An exposed β-strand poses a mixed chemical problem: its backbone offers hydrogen bonds, while the side chains around it call for both hydrophobic and polar partners. On this target, a DUF2218 domain-containing protein from Cyanophyceae, such a strand lay beside a helix, among tryptophans, aliphatic residues and scattered charges. All structures and outcomes here were computed, and no binder was made or assayed.

Target sequence: MNHQPFSTQGSSAAFEKEALKRFRQLTALLPSRCQIYREVWGESTVLTLDFEACPTQLATVKDQAMMLLLVADHLGLAQSLLFRLGPKIEGWINFATTDS

Starting nanobody (VHH): EVQLVESGGGVVQPGGSLRLSCAASGFTLSRSHNYWYRQAAGIERELIAAINSDGNKLYVDSVKGRFTISRDNSENTMYLQMNSLRAEDTGLYYCAREEPSPLVNFVDPDKIDSWGQGTLVTVSS

Predicted complex (target, then binder):
Amino acid sequence: MNHQPFSTQGSSAAFEKEALKRFRQLTALLPSRCQIYREVWGESTVLTLDFEACPTQLATVKDQAMMLLLVADHLGLAQSLLFRLGPKIEGWINFATTDS
Amino acid sequence: EVQLVESGGGVVQPGGSLRLSCAASGFTLSRSHNYWYRQAAGIERELIAAINSDGNKLYVDSVKGRFTISRDNSENTMYLQMNSLRAEDTGLYYCAREEPSPLVNFVDPDKIDSWGQGTLVTVSS
């Protein structure tokens, strides 16, 4: 009855845009002034939450870091989060296995 | 008591290498999240690298590809291998420990409770 379209031709930017929108919807505690975006870090991708425009909210959002990571992973955005204040890194959480 | 002692700092020319050590006592490095920071004169300490209790590693962009954090659990010692050094890498290098946390995969600089005294790295010709 229903055909799954060949959506592999859809852009990864379109997927990312929709996933970021859904991330904000599922994480209502995230301030609207917090910038969110994906970054490439070596061979992996992180979801960055940058609080430069809302620095007083950083600590409260960091308290929910594991929940935020689970949502990002569920949406296929990333398997790690990075908390920034502009150029400063203020927190990092991941699922990655150890290399030691 | 918790102690962190840095060593291995010195004077090196641009493009050179140094290996810093952070000997820990009073706690087990592999059961905590640990950090390297640096501080240039007149500037706030900045995070440069971290290693969580699971051994996952984080680097700031300015050192990625040049610096490597590692640890030797049998010696309870953390290392920072610094290659391709630049003048802007000059500063005091500190290791730090995060207080114990149930979140084994989350490094949180706000929870640092112990610092070493620092080891000076000078990159100059």

Residues are numbered sequentially along each chain, without an antibody numbering scheme. In the starting model, binder N105 and V107 in CDR3 formed backbone hydrogen bonds with target N94 and W92, respectively, while CDR2 lay against target W41 and W92. Each trial changed the baseline, meaning the best binder design up to that point.

## Trial 1: D54S + F106M

D54 in CDR2 grazed target T98, while F106 in CDR3 sat among target K62, A65, F83, G91, W92 and I93. According to the prediction, D54S + F106M bound about as well as the baseline, which was retained. M106 reached only target K62, F83 and I93, S54 brushed target A96 and T97, and binder N52 gained contact with target W92. Flexible, nonpolar methionine may have been an adequate substitute, though neither change was tried alone.

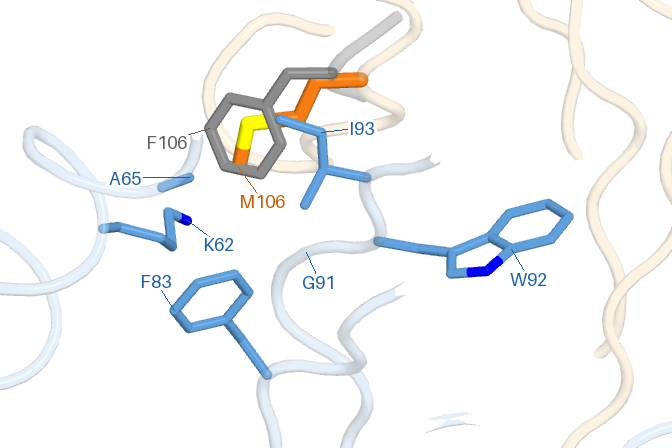
F106M, with the old side chain in gray, the new one in orange, and target K62, A65, F83, G91, W92 and I93 in blue. These views use one predicted model apiece and draw its polar contacts as dashes; a bond that most other predictions lack is treated as absent in the text.

## Trial 2: P109D

P109 in CDR3 rested against target E90. With P109D, interaction with the target was predicted to be disfavoured. The variant could not be placed reliably. Aspartate may have been repelled by target E90, or losing proline may have loosened the loop.

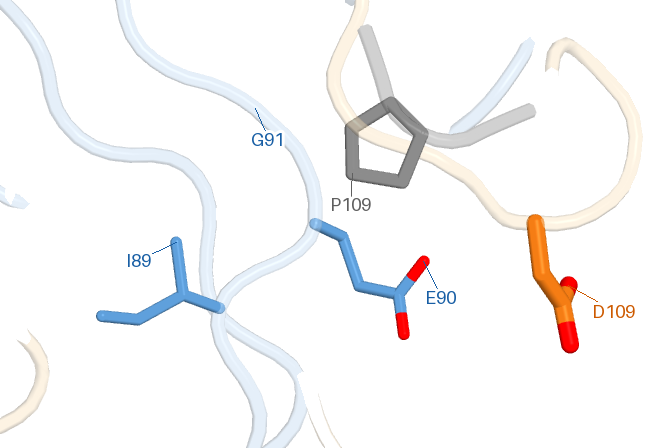
P109D, overlaid on the earlier pose beside target I89, E90 and G91.

## Trial 3: K57T

K57 in CDR2 only skimmed target W92. K57T probably made no difference to predicted binding and was not kept. T57 grazed target W41, binder N52 met target W92, and binder D110 lost both its salt bridge to target K62 and its proximity to the like-charged target E90. Position 57 appeared peripheral.

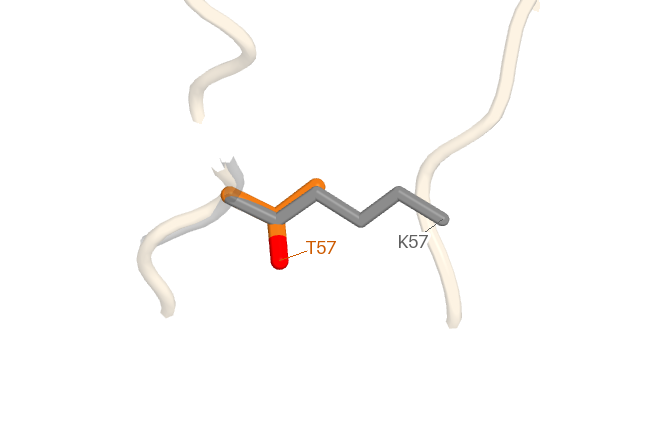
K57T, with the old binder overlaid on the new pose and no target residue near enough to draw.

## Trial 4: N56R

N56 in CDR2 lay against target W92. In the prediction, the N56R variant bound much like the baseline, so asparagine stayed. R56 kept that contact and added packing and a hydrogen bond with target N94. The cost of ordering and desolvating a long, charged side chain may have cancelled the gain.

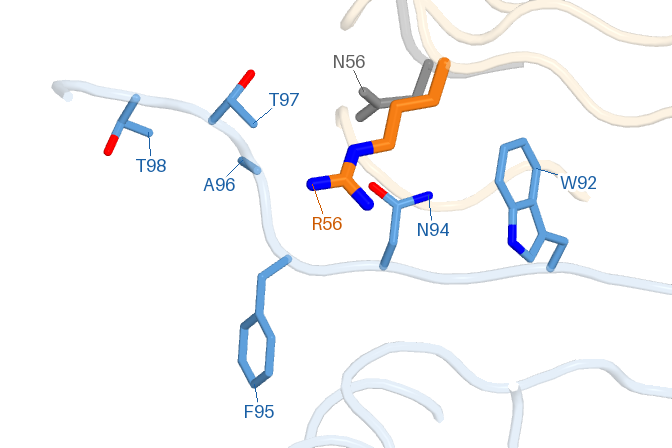
N56R near target W92, N94, F95, A96, T97 and T98.

## Trial 5: R31K + L103G

Neither R31 in CDR1 nor L103 in CDR3 touched the target consistently. Under R31K + L103G, the modelled interaction was strongly favoured, and both changes entered the baseline. The new residues also lacked lasting contacts, but binder N52 now leaned on target W92 and binder N105 on target N94. Glycine might have let CDR3 settle more comfortably along the strand, although the two changes were never separated.

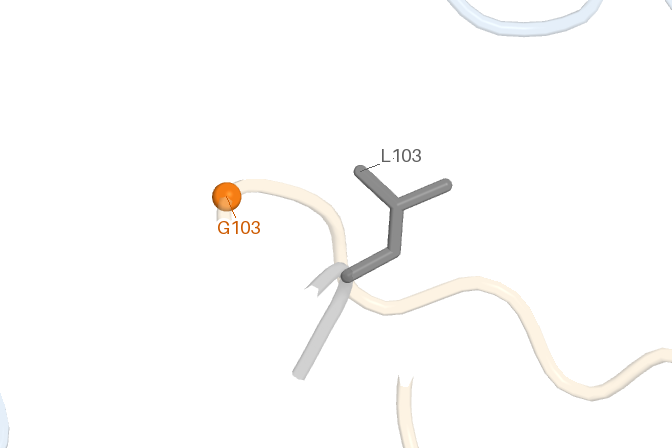
L103G, with the old binder overlaid on the new pose and no target residue within drawing range.

## Trial 6: F106Y

Binder F106 spanned target K62 and A65 on the helix and F83, G91, W92 and I93 on the strands. F106Y probably impaired binding, and by a large computed margin. Y106 kept target G91, W92 and I93 but lost the rest. The added hydroxyl seemingly found neither room nor a polar partner in this largely hydrophobic pocket.

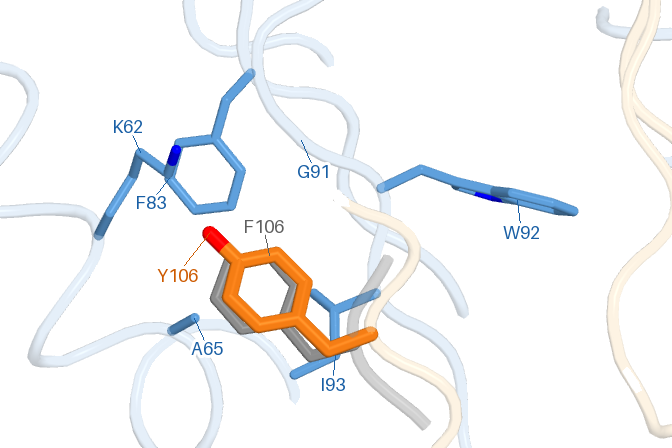
F106Y among target K62, A65, F83, G91, W92 and I93.

## Trial 7: F106W + D108E

F106 occupied the pocket between helix and strands, and nearby D108 in CDR3 formed a salt bridge with target K62. The F106W + D108E variant was predicted to bind far worse than the baseline. No dependable pose emerged. Since glutamate preserved the charge, the bulky indole was the likelier culprit, but the longer acid could also have contributed.

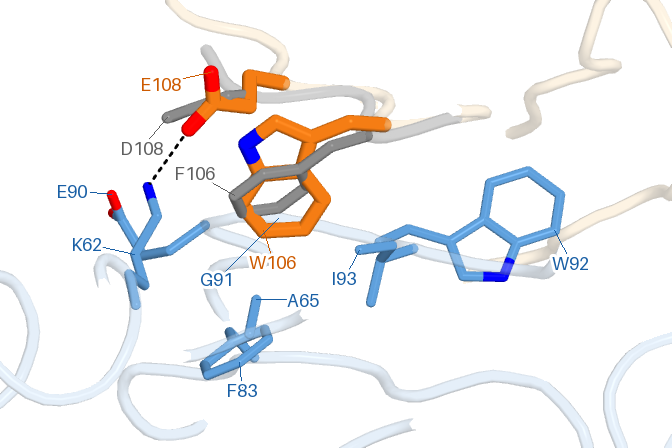
F106W + D108E with target K62, A65, F83, E90, G91, W92 and I93.

## Trial 8: D108Q

Binder D108 paired its charge with target K62. With D108Q, interaction was expected to be essentially unaffected, and the baseline stood. Q108 still lay against that lysine, while binder D61 and D110 were no longer close to the like charges of target E39 and E90, respectively. The salt bridge seemed dispensable, perhaps because binder D110 also paired with the lysine.

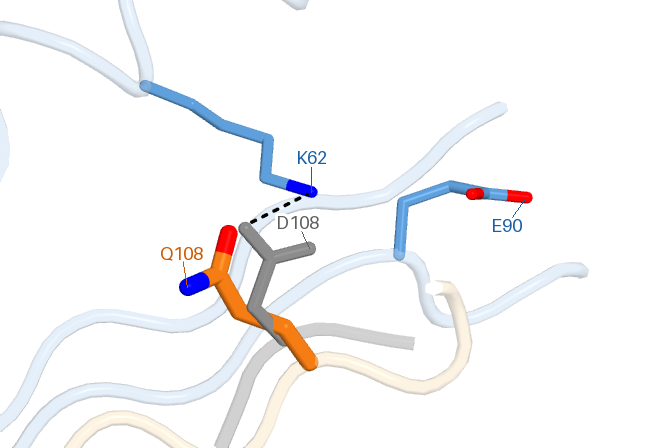
D108Q beside target K62 and E90.

## Trial 9: N56G + L58I

In CDR2, N56 touched target W92, and L58 lay across target W41, I89 and W92. N56G + L58I probably improved binding, with a large predicted gain, and became the baseline. I58 kept the same partners, while G56 hardly reached target W92, so the contacts did not explain the gain. Glycine's backbone freedom or isoleucine's branching may have improved the fit, but neither could be credited alone.

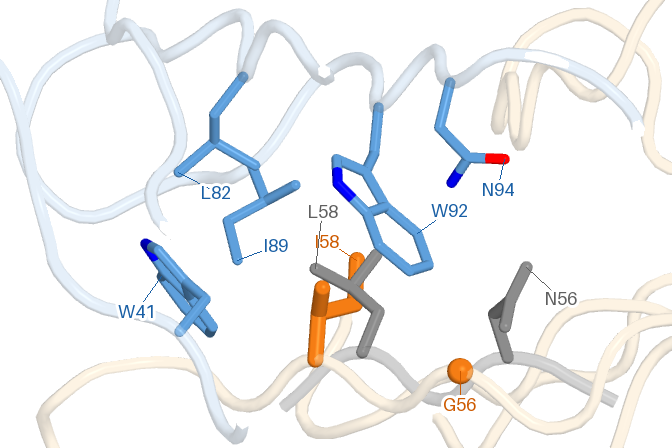
N56G + L58I near target W41, L82, I89, W92 and N94.

## Trial 10: I58L + F106Y

Binder I58 covered target W41, I89 and W92, and binder F106 filled its pocket. According to the prediction, I58L + F106Y bound far worse than the baseline. L58 kept those partners and added target L82, Y106 lost target K62 and F83, and framework D61 lost its salt bridge to target R84. Tyrosine alone had been costly in trial 6, so it could plausibly account for much of this loss.

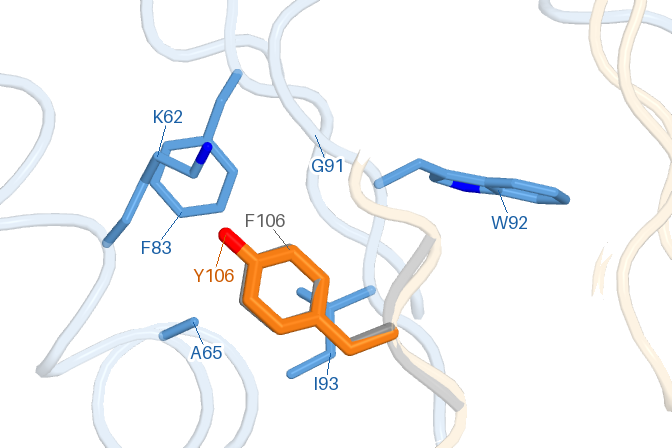
F106Y surrounded by target K62, A65, F83, G91, W92 and I93.

## Trial 11: N52D + V104L

N52 in CDR2 leaned on target W92, and V104 in CDR3 on target M66 and I93. Under N52D + V104L, the computed interaction was strongly disfavoured. Both positions kept their partners, and D52 even added a hydrogen bond to target N94. The contacts left the loss unexplained, though a partly buried charge or a crowded leucine could have been responsible.

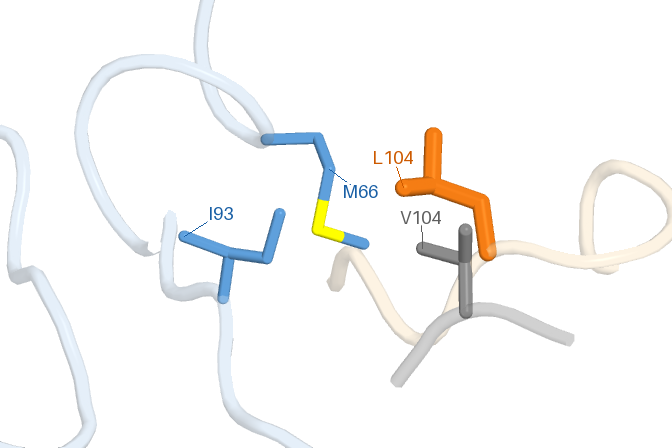
V104L beside target M66 and I93.

## Trial 12: P109N + D110E

In CDR3, P109 touched target E90, while D110 sat near that acid and formed a salt bridge with target K62. P109N + D110E probably impaired binding severely, judging by the prediction. The variant's placement was uncertain. As in trial 2, removing proline may have cost the loop its shape, although the longer acid's role remained unresolved.

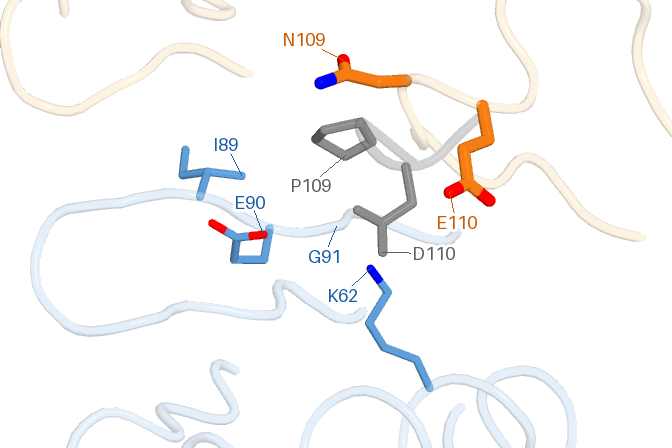
P109N + D110E near target K62, I89, E90 and G91.

## Trial 13: N105L + F106V

Binder N105 lay against target N94 and hydrogen-bonded to it beyond their backbone pairing, while binder F106 sat in the adjacent pocket. The prediction had N105L + F106V binding far worse than the baseline. There was no trustworthy pose to inspect. Leucine lacks asparagine's polar amide, and valine was probably too short for the pocket; either could have undermined CDR3.

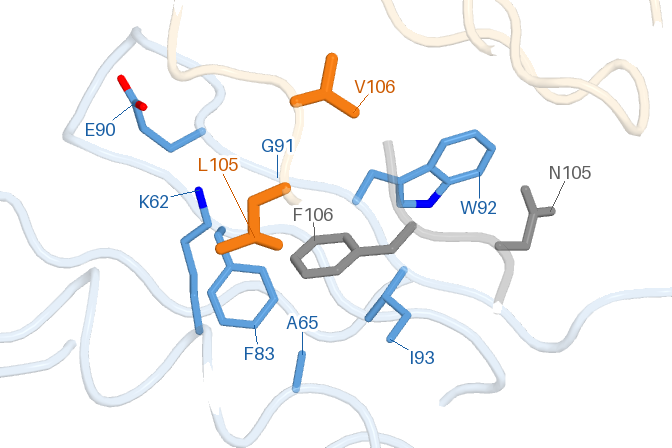
N105L + F106V, overlaid on the earlier pose with target K62, A65, F83, E90, G91, W92 and I93.

## Trial 14: N52D + I58L

Binder N52 and I58 both touched target W92, with I58 also reaching target W41 and I89. With N52D + I58L, interaction was predicted to be disfavoured. L58 kept its partners, but D52 only brushed target W92 and N94, and framework V60 lost target I89. Together with trial 11, this cast suspicion on a negative charge at position 52 without isolating it.

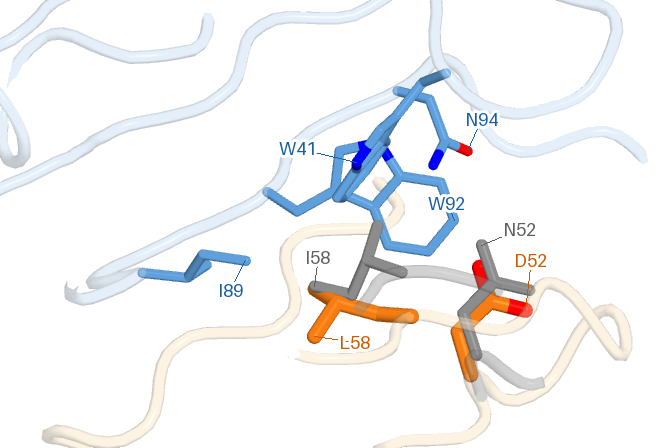
N52D + I58L with target W41, I89, W92 and N94.

## Trial 15: E98Q

E98 in CDR3 had no persistent contact with the target. E98Q probably improved binding, according to the model, and was carried forward. Q98 made no stable contact either, so the effect appeared indirect. Removing a charge from an acidic CDR3 may have eased repulsion within the loop.

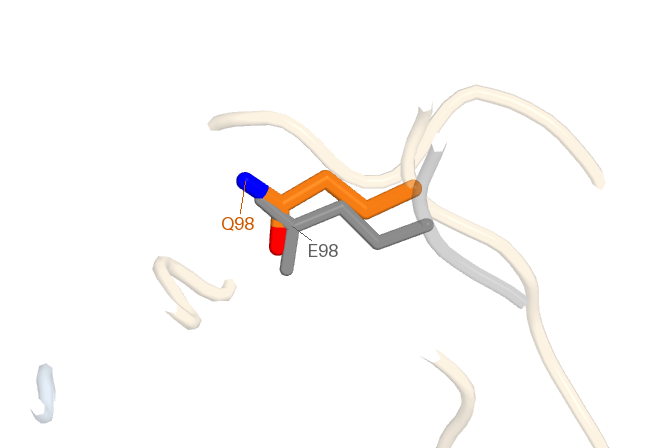
E98Q, with no target residue close enough to show.

## Trial 16: S53A + I58V

S53 in CDR2 had no regular target partner, whereas I58 touched target W41, I89 and W92. The S53A + I58V variant was predicted to bind about as well as the baseline and was not adopted. A53 remained unengaged, V58 retained only target W92, and binder F106 lost contact with that tryptophan. Valine shares isoleucine's β-branching, which may have mattered more than reach.

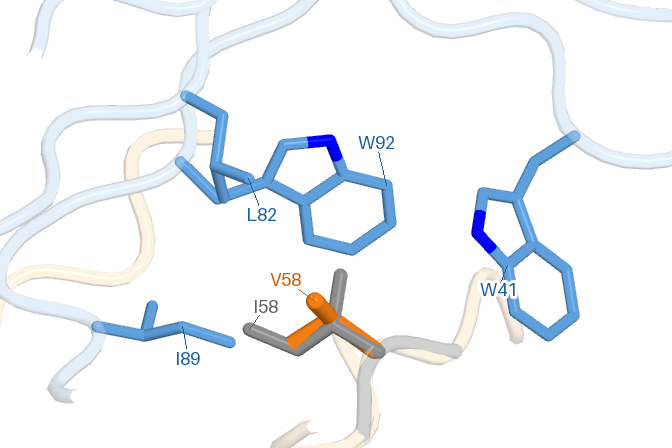
I58V near target W41, L82, I89 and W92.

## Trial 17: I58M + N105M

Binder I58 rested on target W41, I89 and W92, while binder N105 hydrogen-bonded to target N94 and touched target A96. Under I58M + N105M, the modelled interaction was heavily disfavoured. The new contacts could not be assigned with confidence. Loss of the amide at 105 would fit trial 13, but an unbranched side chain at 58 might also have hurt.

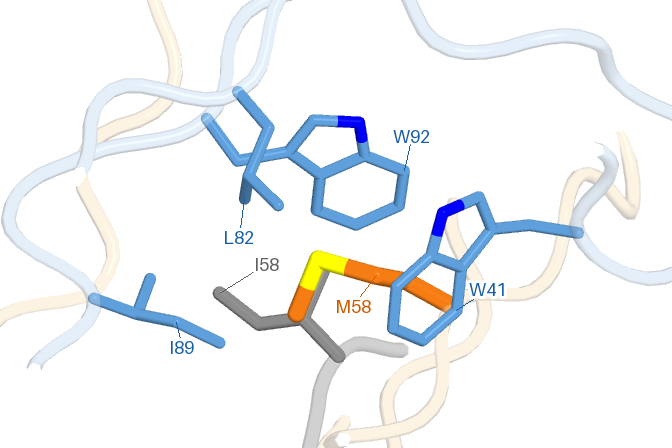
I58M beside target W41, L82, I89 and W92.

## Trial 18: K57M + N105T

Binder K57 skimmed target W41 and W92, and binder N105 engaged target N94 and A96. K57M + N105T probably impaired binding, and the predicted loss was large. M57 grazed target W92. T105 preserved the backbone pairing with target N94 but lost the additional hydrogen bond and the contact with target A96. Since position 57 had tolerated threonine, losing asparagine was the more plausible cause.

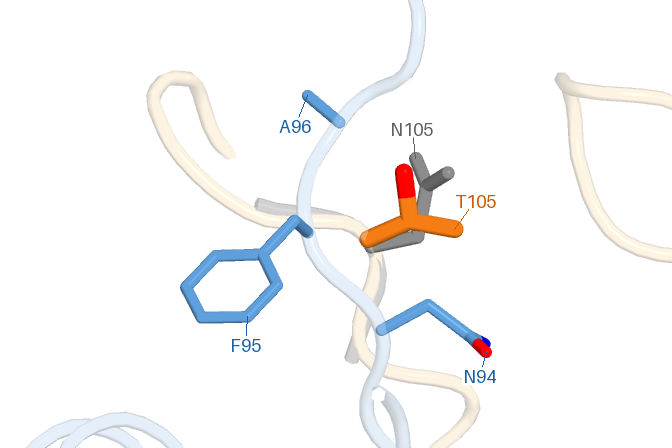
N105T alongside target N94, F95 and A96.

## Trial 19: D54L + D108R

Binder D54 now lay against target T97, hydrogen-bonding to its backbone and side chain, while binder D108 paired with target K62. According to the prediction, D54L + D108R bound far worse than the baseline. No reliable arrangement was found. Leucine could not reproduce aspartate's hydrogen bonds, and arginine may have repelled the target lysine, but their shares of the loss were unknown.

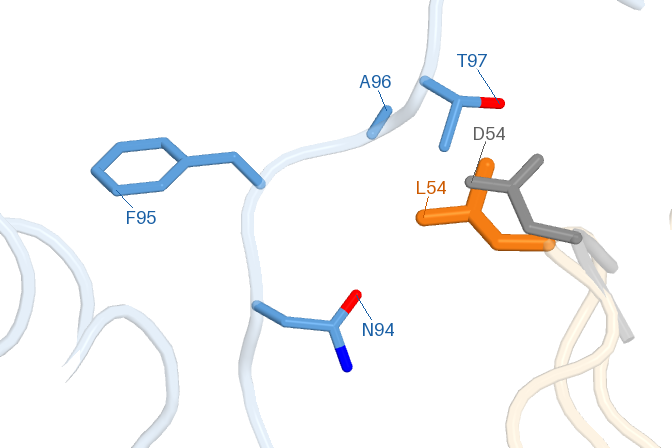
D54L, overlaid on the earlier pose near target N94, F95, A96 and T97.

## The resulting design and the target's preferences

The best design came from trial 15 and carried R31K + N56G + L58I + E98Q + L103G. It was predicted to bind far better than the starting nanobody, with a confidently modelled interface.

Final sequence: EVQLVESGGGVVQPGGSLRLSCAASGFTLSKSHNYWYRQAAGIERELIAAINSDGGKIYVDSVKGRFTISRDNSENTMYLQMNSLRAEDTGLYYCARQEPSPGVNFVDPDKIDSWGQGTLVTVSS

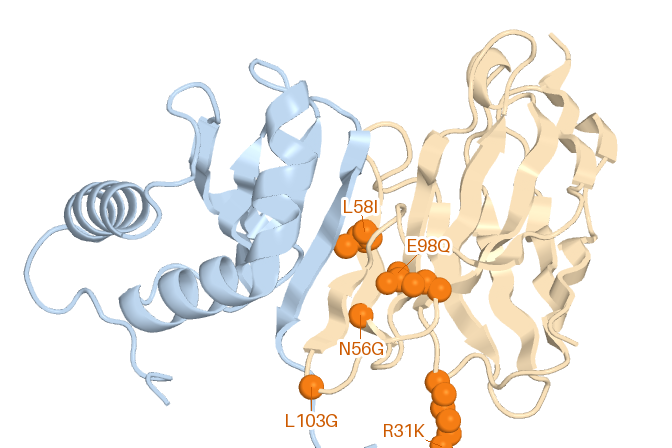
The whole final complex, with the target in pale blue, the binder in pale orange and the side chains that differ from the start as orange spheres.

The predictions favoured preserving the CDR3 segment that paired with the target strand through binder N105 and V107. Asparagine appeared best at 105, where it made an additional hydrogen bond to target N94. Position 106 called for a nonpolar side chain of suitable size: phenylalanine fitted, and methionine was tolerated in one paired change. Around these, the favoured binder kept V104 against target M66 and I93, P109 against target E90, and acids at 108 and 110 facing target K62, although glutamine also served at 108.

In CDR2, the predictions favoured neutral N52 against target W92, a small polar residue at 54 near target T97, and a β-branched hydrophobic residue at 58 over target W41, I89 and W92. Framework V60 and D61 extended the interface to target I89 and R84. The predicted gains came with glycines at 56 and 103, each introduced with another change, and with neutral glutamine at 98, suggesting that loop fit mattered more than added contacts.

The clearest changes to avoid were F106Y and P109D, each unfavourable alone. On the weaker evidence of paired changes, the predictions also argued against tryptophan or valine at 106, replacing N105, asparagine at 109, aspartate at 52, and leucine at 54 combined with arginine at 108.